Mutating a nanobody against chemotaxis protein CheW

Target, CheW from Lentibacillus (possibly a single domain of it): MDEMIKVIVCQLDNQTYGVDVQHVLSIEEMTSLTPVPKASEFIKGILYLRGDMIPVIDLKERLEIRGQKNASTQRIVIVMLDDVQAGFIVDAATDVIDIETSTIEEAPELLGSIDKTFIQGVAKRENDILILLDLVKVLNFEETNEVKQLEEDLSEAQETN

Starting nanobody: QVQLVESGGGSAQPGGSLRLSCAVSGSISSFIFAGWFRQAPGKQRELVARILEDPDIINYADSVKGRFTISRDNGWNTVYLQSNSLKPEDSAVYYCNVLDFSVEEGKFLAYWGQGTQVTVSS

Backbone model:
């Protein structure tokens, strides 16, 4: 009996990626973000969502993927990284699929334009390959702390308003 | 249209129990997951528990493991949170949440309830 994981199928610049549902809290349509002065460039702003203030990260910029932005199809994937919420902008979120863990292989070196530490693995499908991103590792320790601090600062500001 | 309505909140003594219910109405194409979040005053909303579709996978926040149990009926018409051994720090508004993938629209849809208050006396 093979173990299965559920994966959200996303696109970044016409490449297909997978995100493990285990870390996903919600997928939202792209909307205007509140800018954050002097934040790192990959932090695009704050999403106000049902009383929460969620820092939003441009995933393509974080992964250094160059390409067109497809504003009409963009989505924000909200994830829980330990005890912080963060949003990741993707060019599209198009499907949810089940993947047998036995079909997941180690990422080849050719995918090294994306740092291998960001990749959980690669799943082969009948007509394509699916690169599985490890969103827990997309932010390093310092970047994760920046997101946590921003979330804390925003929560304090919301209380005074 | 899809609506989520929470019920079963209220006041409890420390060590007590409450059973929260989330009634799901309307058409949901494909449940990816359903779950419970909570928000205490001055804090961000946090995940409490959730069930992924085909309920082989249930996730709990560390703070509630062993005390809370999430479940659902066979038709996903109701999602429950059995909250035992309640503590004052469990006091919060509890929200039901569903993530759906609409095959007809080709997009993900997130639904949230309006919340039910849980208050555990200190």
């Amino acid at each position: 009996m093979d173990e299965m994981i559920k994966v959200i199928v996303c696109q970044l610049d016409n490449q297909t990626y997978g995100v493990d549902v285990q870390h996903v809290l919600s997928i939202e349509e792209m909307t205007s973000l509140t800018p954050v002065p002097k934040a790192s460039e990959f932090i695009k702003g704050i999403l106000y969502l049902r009383g929460d203030m969620i820092p939003v990260i441009d995933l393509k910029e974080r992964l250094e993927i160059r390409g067109q932005k497809n504003a009409s199809t963009q989505r924000i994937v909200i994830v829980m990284l330990d005890d912080v919420q963060a949003g990741f902008i993707v060019d599209a979120a198009t499907d949810v699929i089940d993947i047998e863990t036995s079909t997941i292989e180690e990422a080849p070196e050719l995918l090294g334009s994306i740092d291998k530490t960001f990749i959980q693995g690669v799943a082969k499908r009948e007509n394509d390959i699916l690169i599985l991103l490890d969103l827990v590792k997309v932010l390093n320790f310092e970047e994760t702390n920046e997101v946590k601090q921003l979330e804390e600062d925003l929560s304090e500001a919301q209380e005074t308003n | 249209q899809v609506q989520l309505v929470e019920s079963g909140g209220g006041s409890a003594q420390p060590g007590g129990s409450l059973r929260l219910s989330c009634a799901v109405s309307g058409s949901i194409s494909s449940f990816i997951f359903a779950g419970w979040f909570r928000q205490a005053p001055g804090k961000q909303r946090e995940l409490v528990a959730r069930i992924l579709e085909d309920p082989d996978i249930i996730n709990y926040a560390d703070s509630v493991k062993g005390r809370f149990t999430i479940s659902r009926d066979n038709g996903w018409n109701t999602v429950y949170l059995q909250s035992n051994s309640l503590k004052p720090e469990d006091s919060a508004v509890y929200y039901c949440n569903v993530l759906d993938f609409s095959v007809e629209e080709g997009k993900f849809l997130a639904y949230w309830g309006q919340g039910t208050q849980v208050t555990v006396s200190s």

The site is built largely from CheW strands. Nanobody Phe108, in CDR3, lies against target Ile8, Ile27, Ala93, Asp95 and Val96, with Phe101 of the same loop alongside. In CDR1, Ile32 and Phe33 cover target Val21, while Arg50 in CDR2 hydrogen-bonds to the nearby target backbone. Framework residues Gln44 and Arg45 meet the region around target Asp52. Numbering runs sequentially along each chain and follows no antibody scheme. All structures and binding effects here are computed, not measured, and may be mistaken.

With p.Ile57Lys in CDR2, the nanobody is predicted to bind better than the starting design. Ile57 has no lasting contact with CheW, whereas the long, positively charged lysine forms a salt bridge with target Glu3. That pairing probably outweighs the packing lost between nanobody Arg50 and target Gln22. The mutation is carried forward.

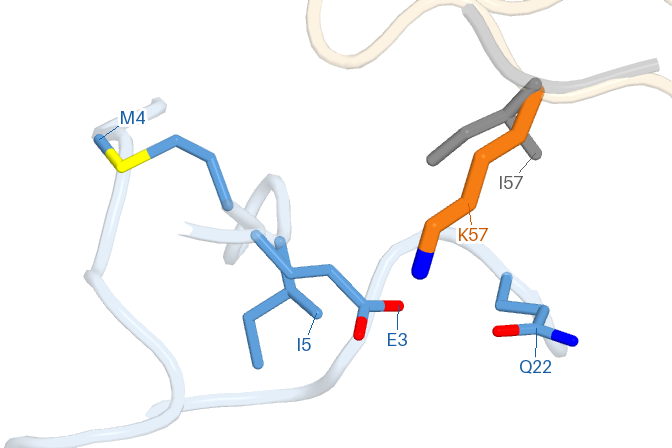
The site of p.Ile57Lys, with the old side chain in gray, the new one in orange, and target Glu3, Met4, Ile5 and Gln22 in blue. These views use one predicted model apiece and draw its polar contacts as dashes; the description keeps to bonds found in a majority of the models.

The charge reversal p.Lys107Glu in CDR3 increases predicted affinity over the best design so far. The position changes salt-bridge partners, from target Glu29 to target Arg75. Since both versions form an ion pair, the benefit may come from placing a compatible polar group near Arg75 and removing a positive charge from its neighborhood. Glu107 is kept.

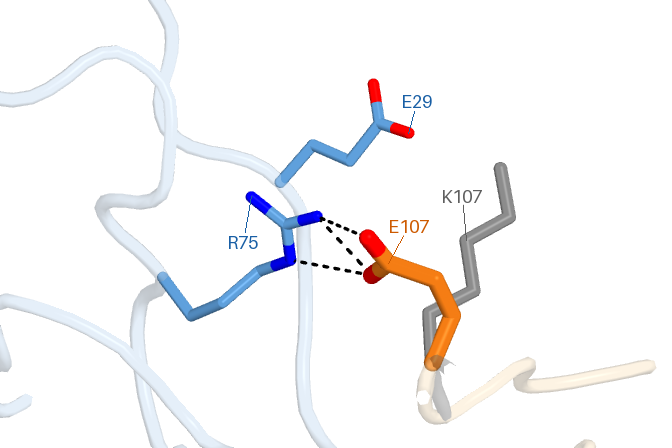
The mutation p.Lys107Glu with target Glu29 and Arg75.

A variant combining p.Arg50Gln and p.Leu99Arg is expected to be a much weaker binder. Beforehand, nanobody Arg50 hydrogen-bonds to the backbone of target Gln22 and Val24, and Leu99 only grazes target Ile27. The variant cannot be placed reliably on CheW, so its contacts are unknown. Glutamine may be too short to reach that backbone, or arginine may be unwelcome beside the nonpolar Ile27, but the effects cannot be separated. Neither mutation is kept.

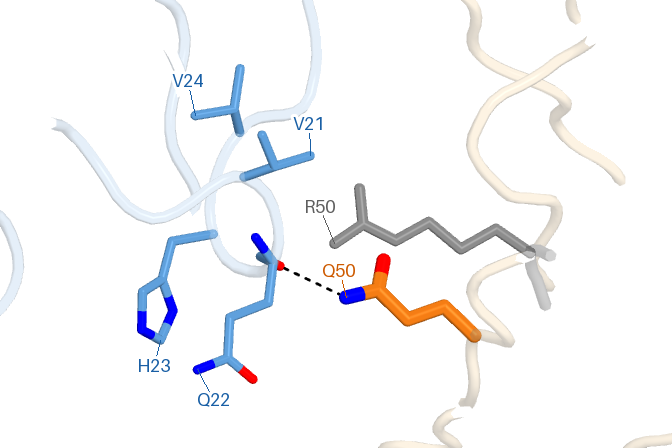
A view of p.Arg50Gln beside target Val21, Gln22, His23 and Val24.

Predicted binding is about the same after p.Ala110Leu in CDR3. Alanine brushes target Ser26 and Glu28, and leucine extends this light contact to target Leu25 and Arg50 without settling against any of them. Elsewhere, nanobody Arg50 and Pro55 gain packing with target Gln22 and Met4, respectively, to no evident benefit. Ala110 stays.

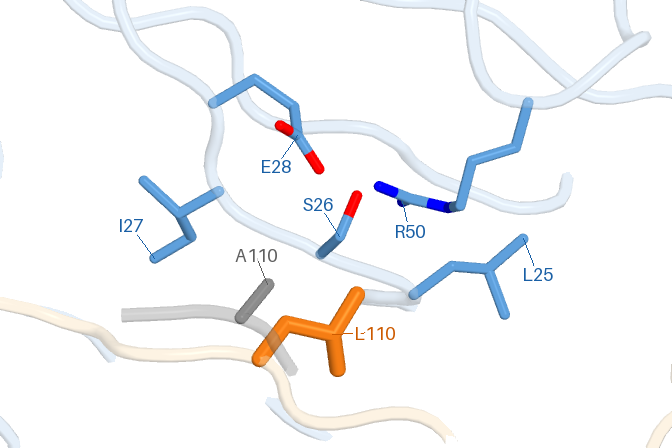
The mutation p.Ala110Leu with target Leu25, Ser26, Ile27, Glu28 and Arg50.

Introducing p.Phe108Leu makes predicted binding weaker. Leucine still rests against target Ile8, Ile27, Ala93 and Val96 and adds a backbone hydrogen bond with Ala93, but it loses target Asp95, and nanobody Phe101 comes away from Val96. New contacts from nanobody Leu99 to target Ile27 and from Trp112 to target Glu28 do not make up the difference. The broad phenyl ring probably fills this mostly hydrophobic patch better than a smaller, branched side chain. Phe108 is retained.

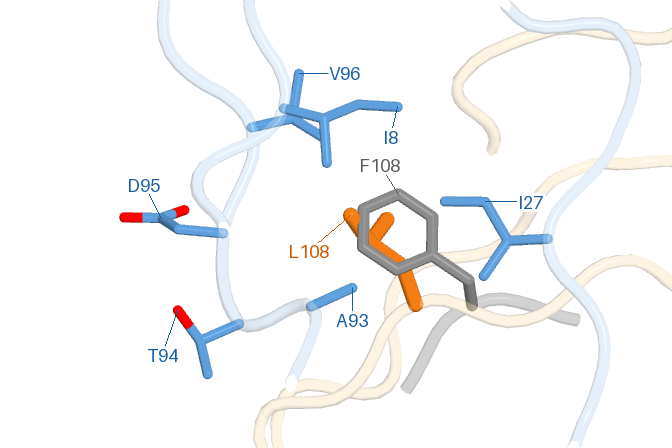
Target Ile8, Ile27, Ala93, Thr94, Asp95 and Val96 around p.Phe108Leu.

At the same position, p.Phe108Tyr is far less likely to bind, by the model. No dependable bound arrangement emerges to compare with the packing of phenylalanine. Tyrosine adds only a hydroxyl, so a reasonable inference is that the patch around target Ile8, Ile27 and Val96 lacks either room or a hydrogen-bond partner for it. The mutation is dropped.

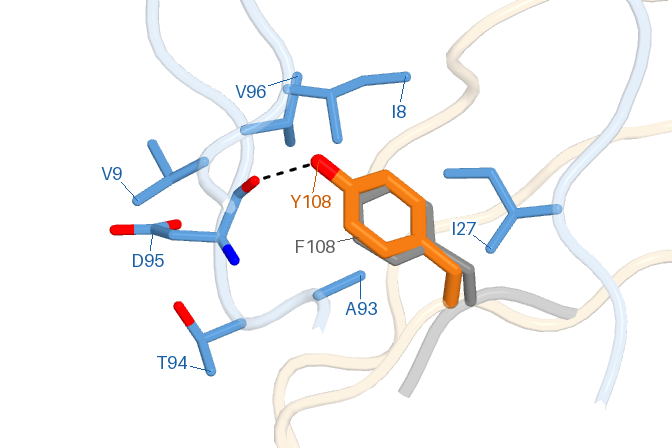
A view of p.Phe108Tyr with target Ile8, Val9, Ile27 and Ala93 through Val96.

The CDR2 variant p.Asp54Ile is expected to be a stronger binder than the best design so far. Aspartate makes only glancing contact with target Lys6 and Asp98, while isoleucine packs against target Met4 and Lys6. A nonpolar side chain plausibly suits methionine and the hydrocarbon stem of lysine, and removing a negative charge near Asp98 may also help. Ile54 joins Lys57 and Glu107 in the design.

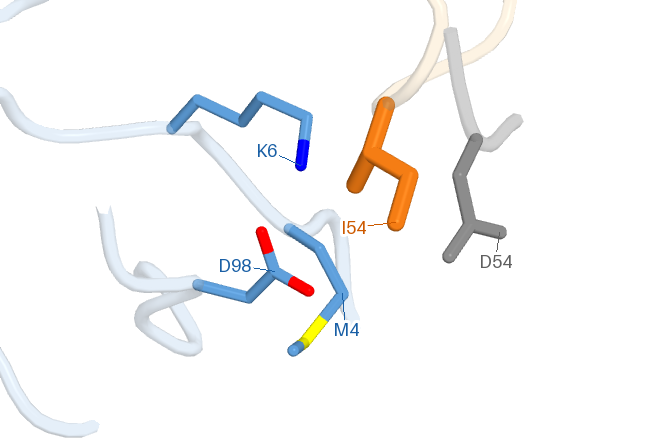
The mutation p.Asp54Ile with target Met4, Lys6 and Asp98.

Predicted affinity decreases sharply when p.Phe33Met and p.Arg50Ser are made together. Nanobody Phe33 normally covers target Val21 and Leu25, and Arg50 bonds to the backbone of target Gln22 and Val24. The variant yields no trustworthy complex in which to inspect their replacements. Disturbing both packing and hydrogen bonding along this short stretch may be the cause, though neither mutation can be blamed alone. Both are discarded.

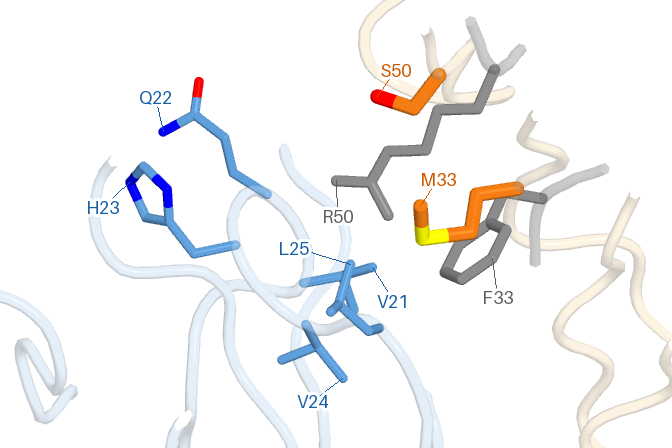
The mutations p.Phe33Met and p.Arg50Ser beside target Val21 through Leu25.

The pair p.Phe33Ala and p.Pro55Gly is predicted to bind worse. Alanine gives up the ring's contacts with target Val21 and Leu25, glycine gives up proline's contact with target Ile5, and nanobody Glu53 stops packing against target Lys6. In return, nanobody Leu52 meets target Val21 and Gln22, and Lys57 bonds to the backbone of target Met4. Lost nonpolar contact is a likely explanation, with each mutation's share unknown. The design is left as it was.

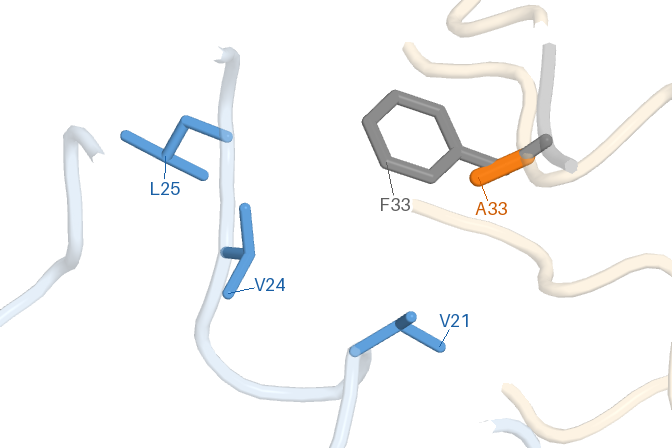
Target Val21, Val24 and Leu25 around p.Phe33Ala.

With p.Glu53Ser and p.Pro55Glu, predicted binding is stronger. Position 53 surrenders its packing and salt bridge with target Lys6, which serine only skims. Position 55 leaves target Ile5 to lie against Glu3 and Met4 and hydrogen-bond to the Met4 backbone. Nanobody Lys57 also gains a bond to that backbone and packing with Glu3, while Leu52 reaches target Val21. A closer fit of CDR2 along the target's N-terminal segment seems to repay the lost salt bridge. The credit belongs to the pair, and both are carried forward.

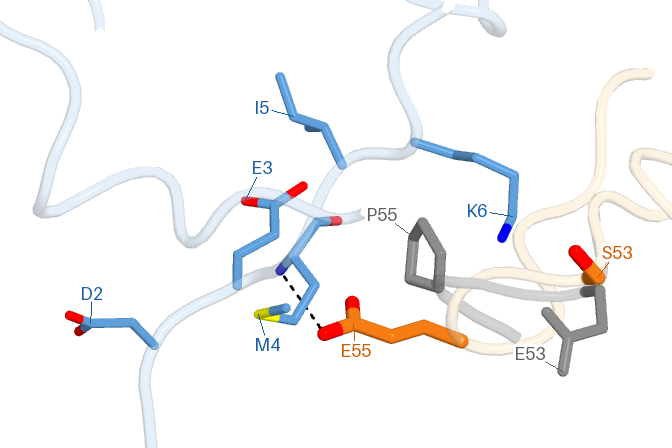
The mutations p.Pro55Glu and p.Glu53Ser with target Asp2 through Lys6.

After p.Phe108Gly, the nanobody is expected to be a much weaker binder. Of the ring's contacts with target Ile8, Ile27, Ala93, Asp95 and Val96, only a faint touch on Ile27 remains. Nanobody Phe101 picks up Ile27 and Ala93 and Leu99 picks up target Ser26, but Phe33 loses target Val21. Neighboring residues apparently cannot substitute for the missing ring, and Phe108 stays.

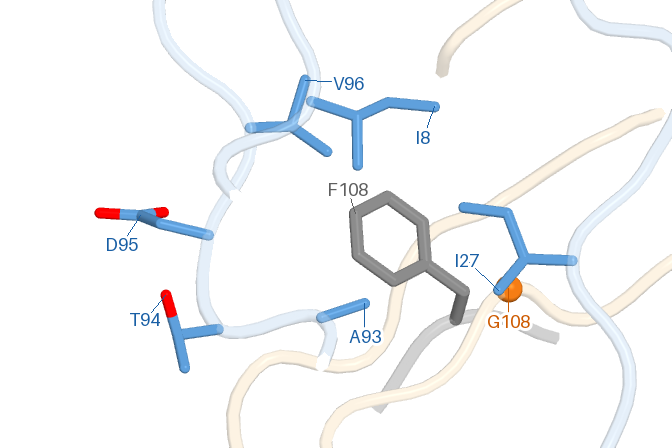
A view of p.Phe108Gly with target Ile8, Ile27 and Ala93 through Val96.

In CDR1, p.Ser30Glu with p.Ile32Leu leaves predicted affinity essentially unchanged. Ser30 has no stable partner, whereas glutamate forms a salt bridge with target Lys6 and touches Val96, at the price of sitting near the like-charged target Asp98. Leu32 keeps isoleucine's contact with target Val21 and adds Ile8 and Val96. Meanwhile, nanobody Arg50 loses its bond to the Val21 backbone, and Lys57 its packing with target Glu3. Gains and losses may cancel, and neither mutation is adopted.

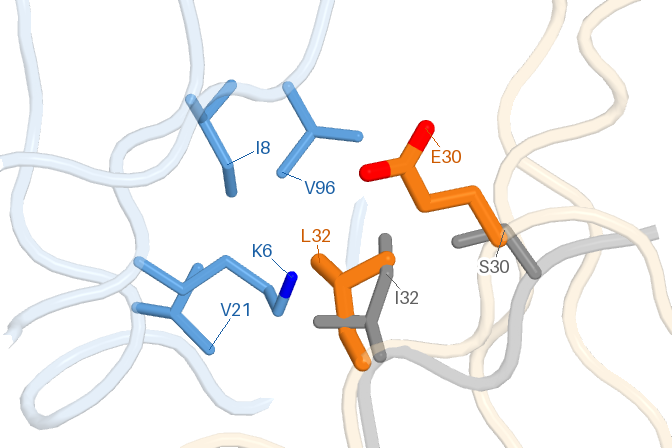
The mutations p.Ile32Leu and p.Ser30Glu with target Lys6, Ile8, Val21 and Val96.

The variant p.Ser53Thr is less likely to bind, by the model, than the best design so far. Serine and threonine both make only marginal contact with target Lys6, so the contacts do not explain the result. Threonine's branching might disfavor the local loop shape. Ser53 is retained.

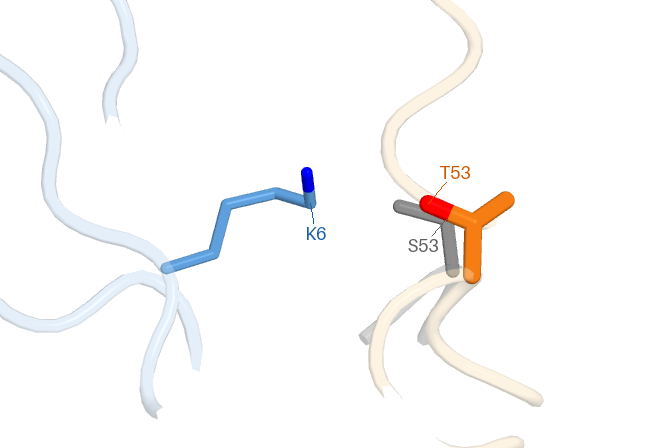
The mutation p.Ser53Thr near target Lys6.

On its own, p.Ser30Glu is predicted to bind about as well as the best design so far. Glutamate again forms the salt bridge with target Lys6 that serine lacks. Surface ion pairs often gain little because both charges must give up some contact with water, which may be the case here. Ser30 stays.

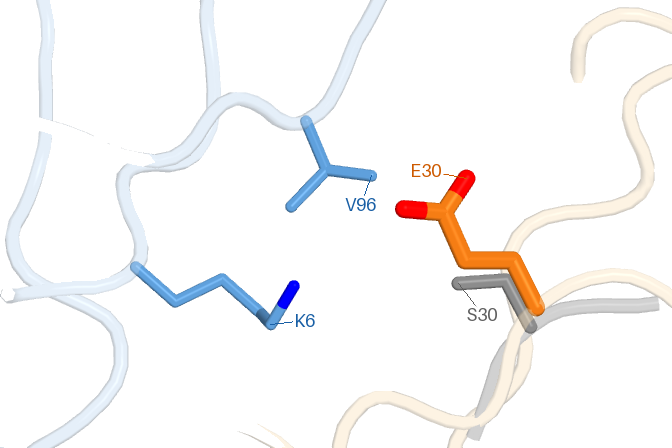
Target Lys6 and Val96 beside p.Ser30Glu.

Predicted affinity holds steady with p.Ser102Asp in CDR3. Neither residue engages CheW consistently. Elsewhere, nanobody Leu52 and Lys57 lose their packing with target Val21 and Glu3, respectively, and Glu55 loses its bond to the target Met4 backbone. This suggests that those particular contacts are not decisive. The mutation is not carried forward.

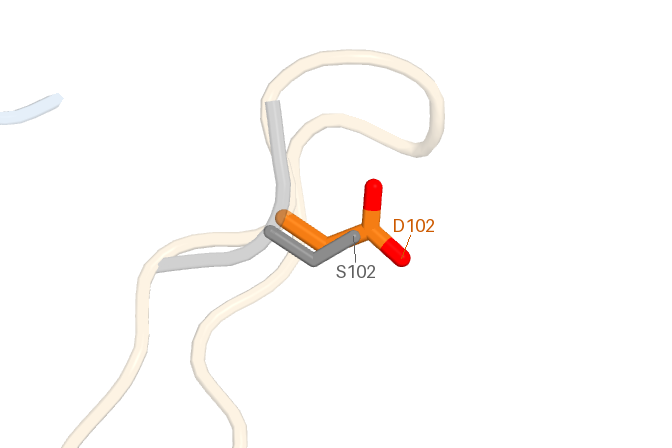
A view of p.Ser102Asp, with no target residue near enough to be drawn.

The mutation p.Glu107Gln makes little difference to predicted binding. The salt bridge with target Arg75 becomes a hydrogen bond to the same residue. Because a neutral amide serves about equally well, the earlier gain over lysine probably does not depend on a negative charge. Glu107 remains.

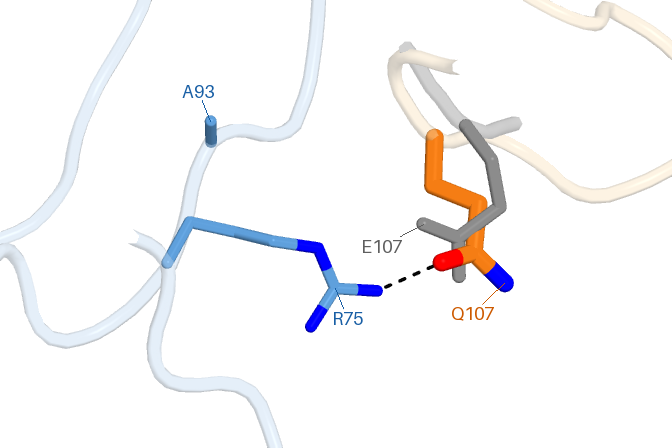
The mutation p.Glu107Gln with target Arg75 and Ala93.

With p.Glu55Tyr, the nanobody is predicted to bind far worse. Tyrosine preserves glutamate's packing with target Glu3 and Met4 and its bond to the Met4 backbone. It even adds a bond to the backbone of target Asp2, while nanobody Leu52 gains contact with target Gln22. These contacts do not account for the drop, a reminder that a busier interface need not be a better one. Glu55 is kept.

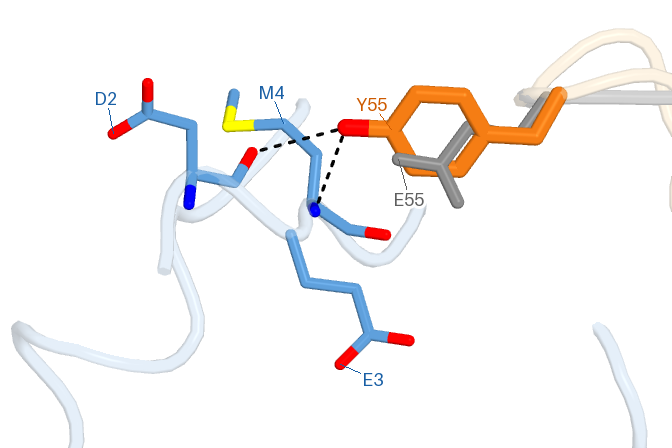
Target Asp2, Glu3 and Met4 around p.Glu55Tyr.

The best design overall carries p.Glu53Ser, p.Asp54Ile, p.Pro55Glu, p.Ile57Lys and p.Lys107Glu. It is expected to be a much stronger binder than the starting nanobody, and its interface is modelled with confidence.

Final nanobody: QVQLVESGGGSAQPGGSLRLSCAVSGSISSFIFAGWFRQAPGKQRELVARILSIEDKINYADSVKGRFTISRDNGWNTVYLQSNSLKPEDSAVYYCNVLDFSVEEGEFLAYWGQGTQVTVSS

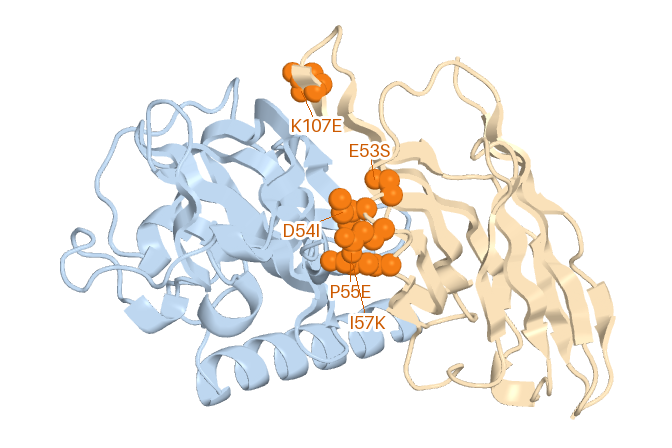
The whole final complex, with CheW in pale blue, the nanobody in pale orange, and side chains that differ from the start as orange spheres.

Against CheW, the predictions favor phenylalanine at nanobody position 108, seated on target Ile8, Ile27, Ala93, Asp95 and Val96. They also favor keeping Phe33 over target Val21 and Leu25, and nanobody Arg50 bonded to the backbone of target Val21, Gln22 and Val24, although both positions are tested only in double mutants. Nanobody Ile32, Phe101, Gln44, Arg45 and Trp112 also sit in the interface, but their individual importance is untested.

Most of the predicted gains come where CDR2 meets the target's N-terminal segment. The favored residues are a hydrophobic isoleucine at 54 against target Met4 and Lys6, a positive lysine at 57 facing target Glu3, and a small serine at 53 together with glutamate at 55. In CDR3, position 107 does best with a hydrogen-bond acceptor for target Arg75, either glutamate or glutamine.

The predictions argue against shrinking Phe108 or giving it a hydroxyl, and against threonine at 53 or tyrosine at 55. They give no reward for adding negative charge at 30 or 102, or bulk at 110.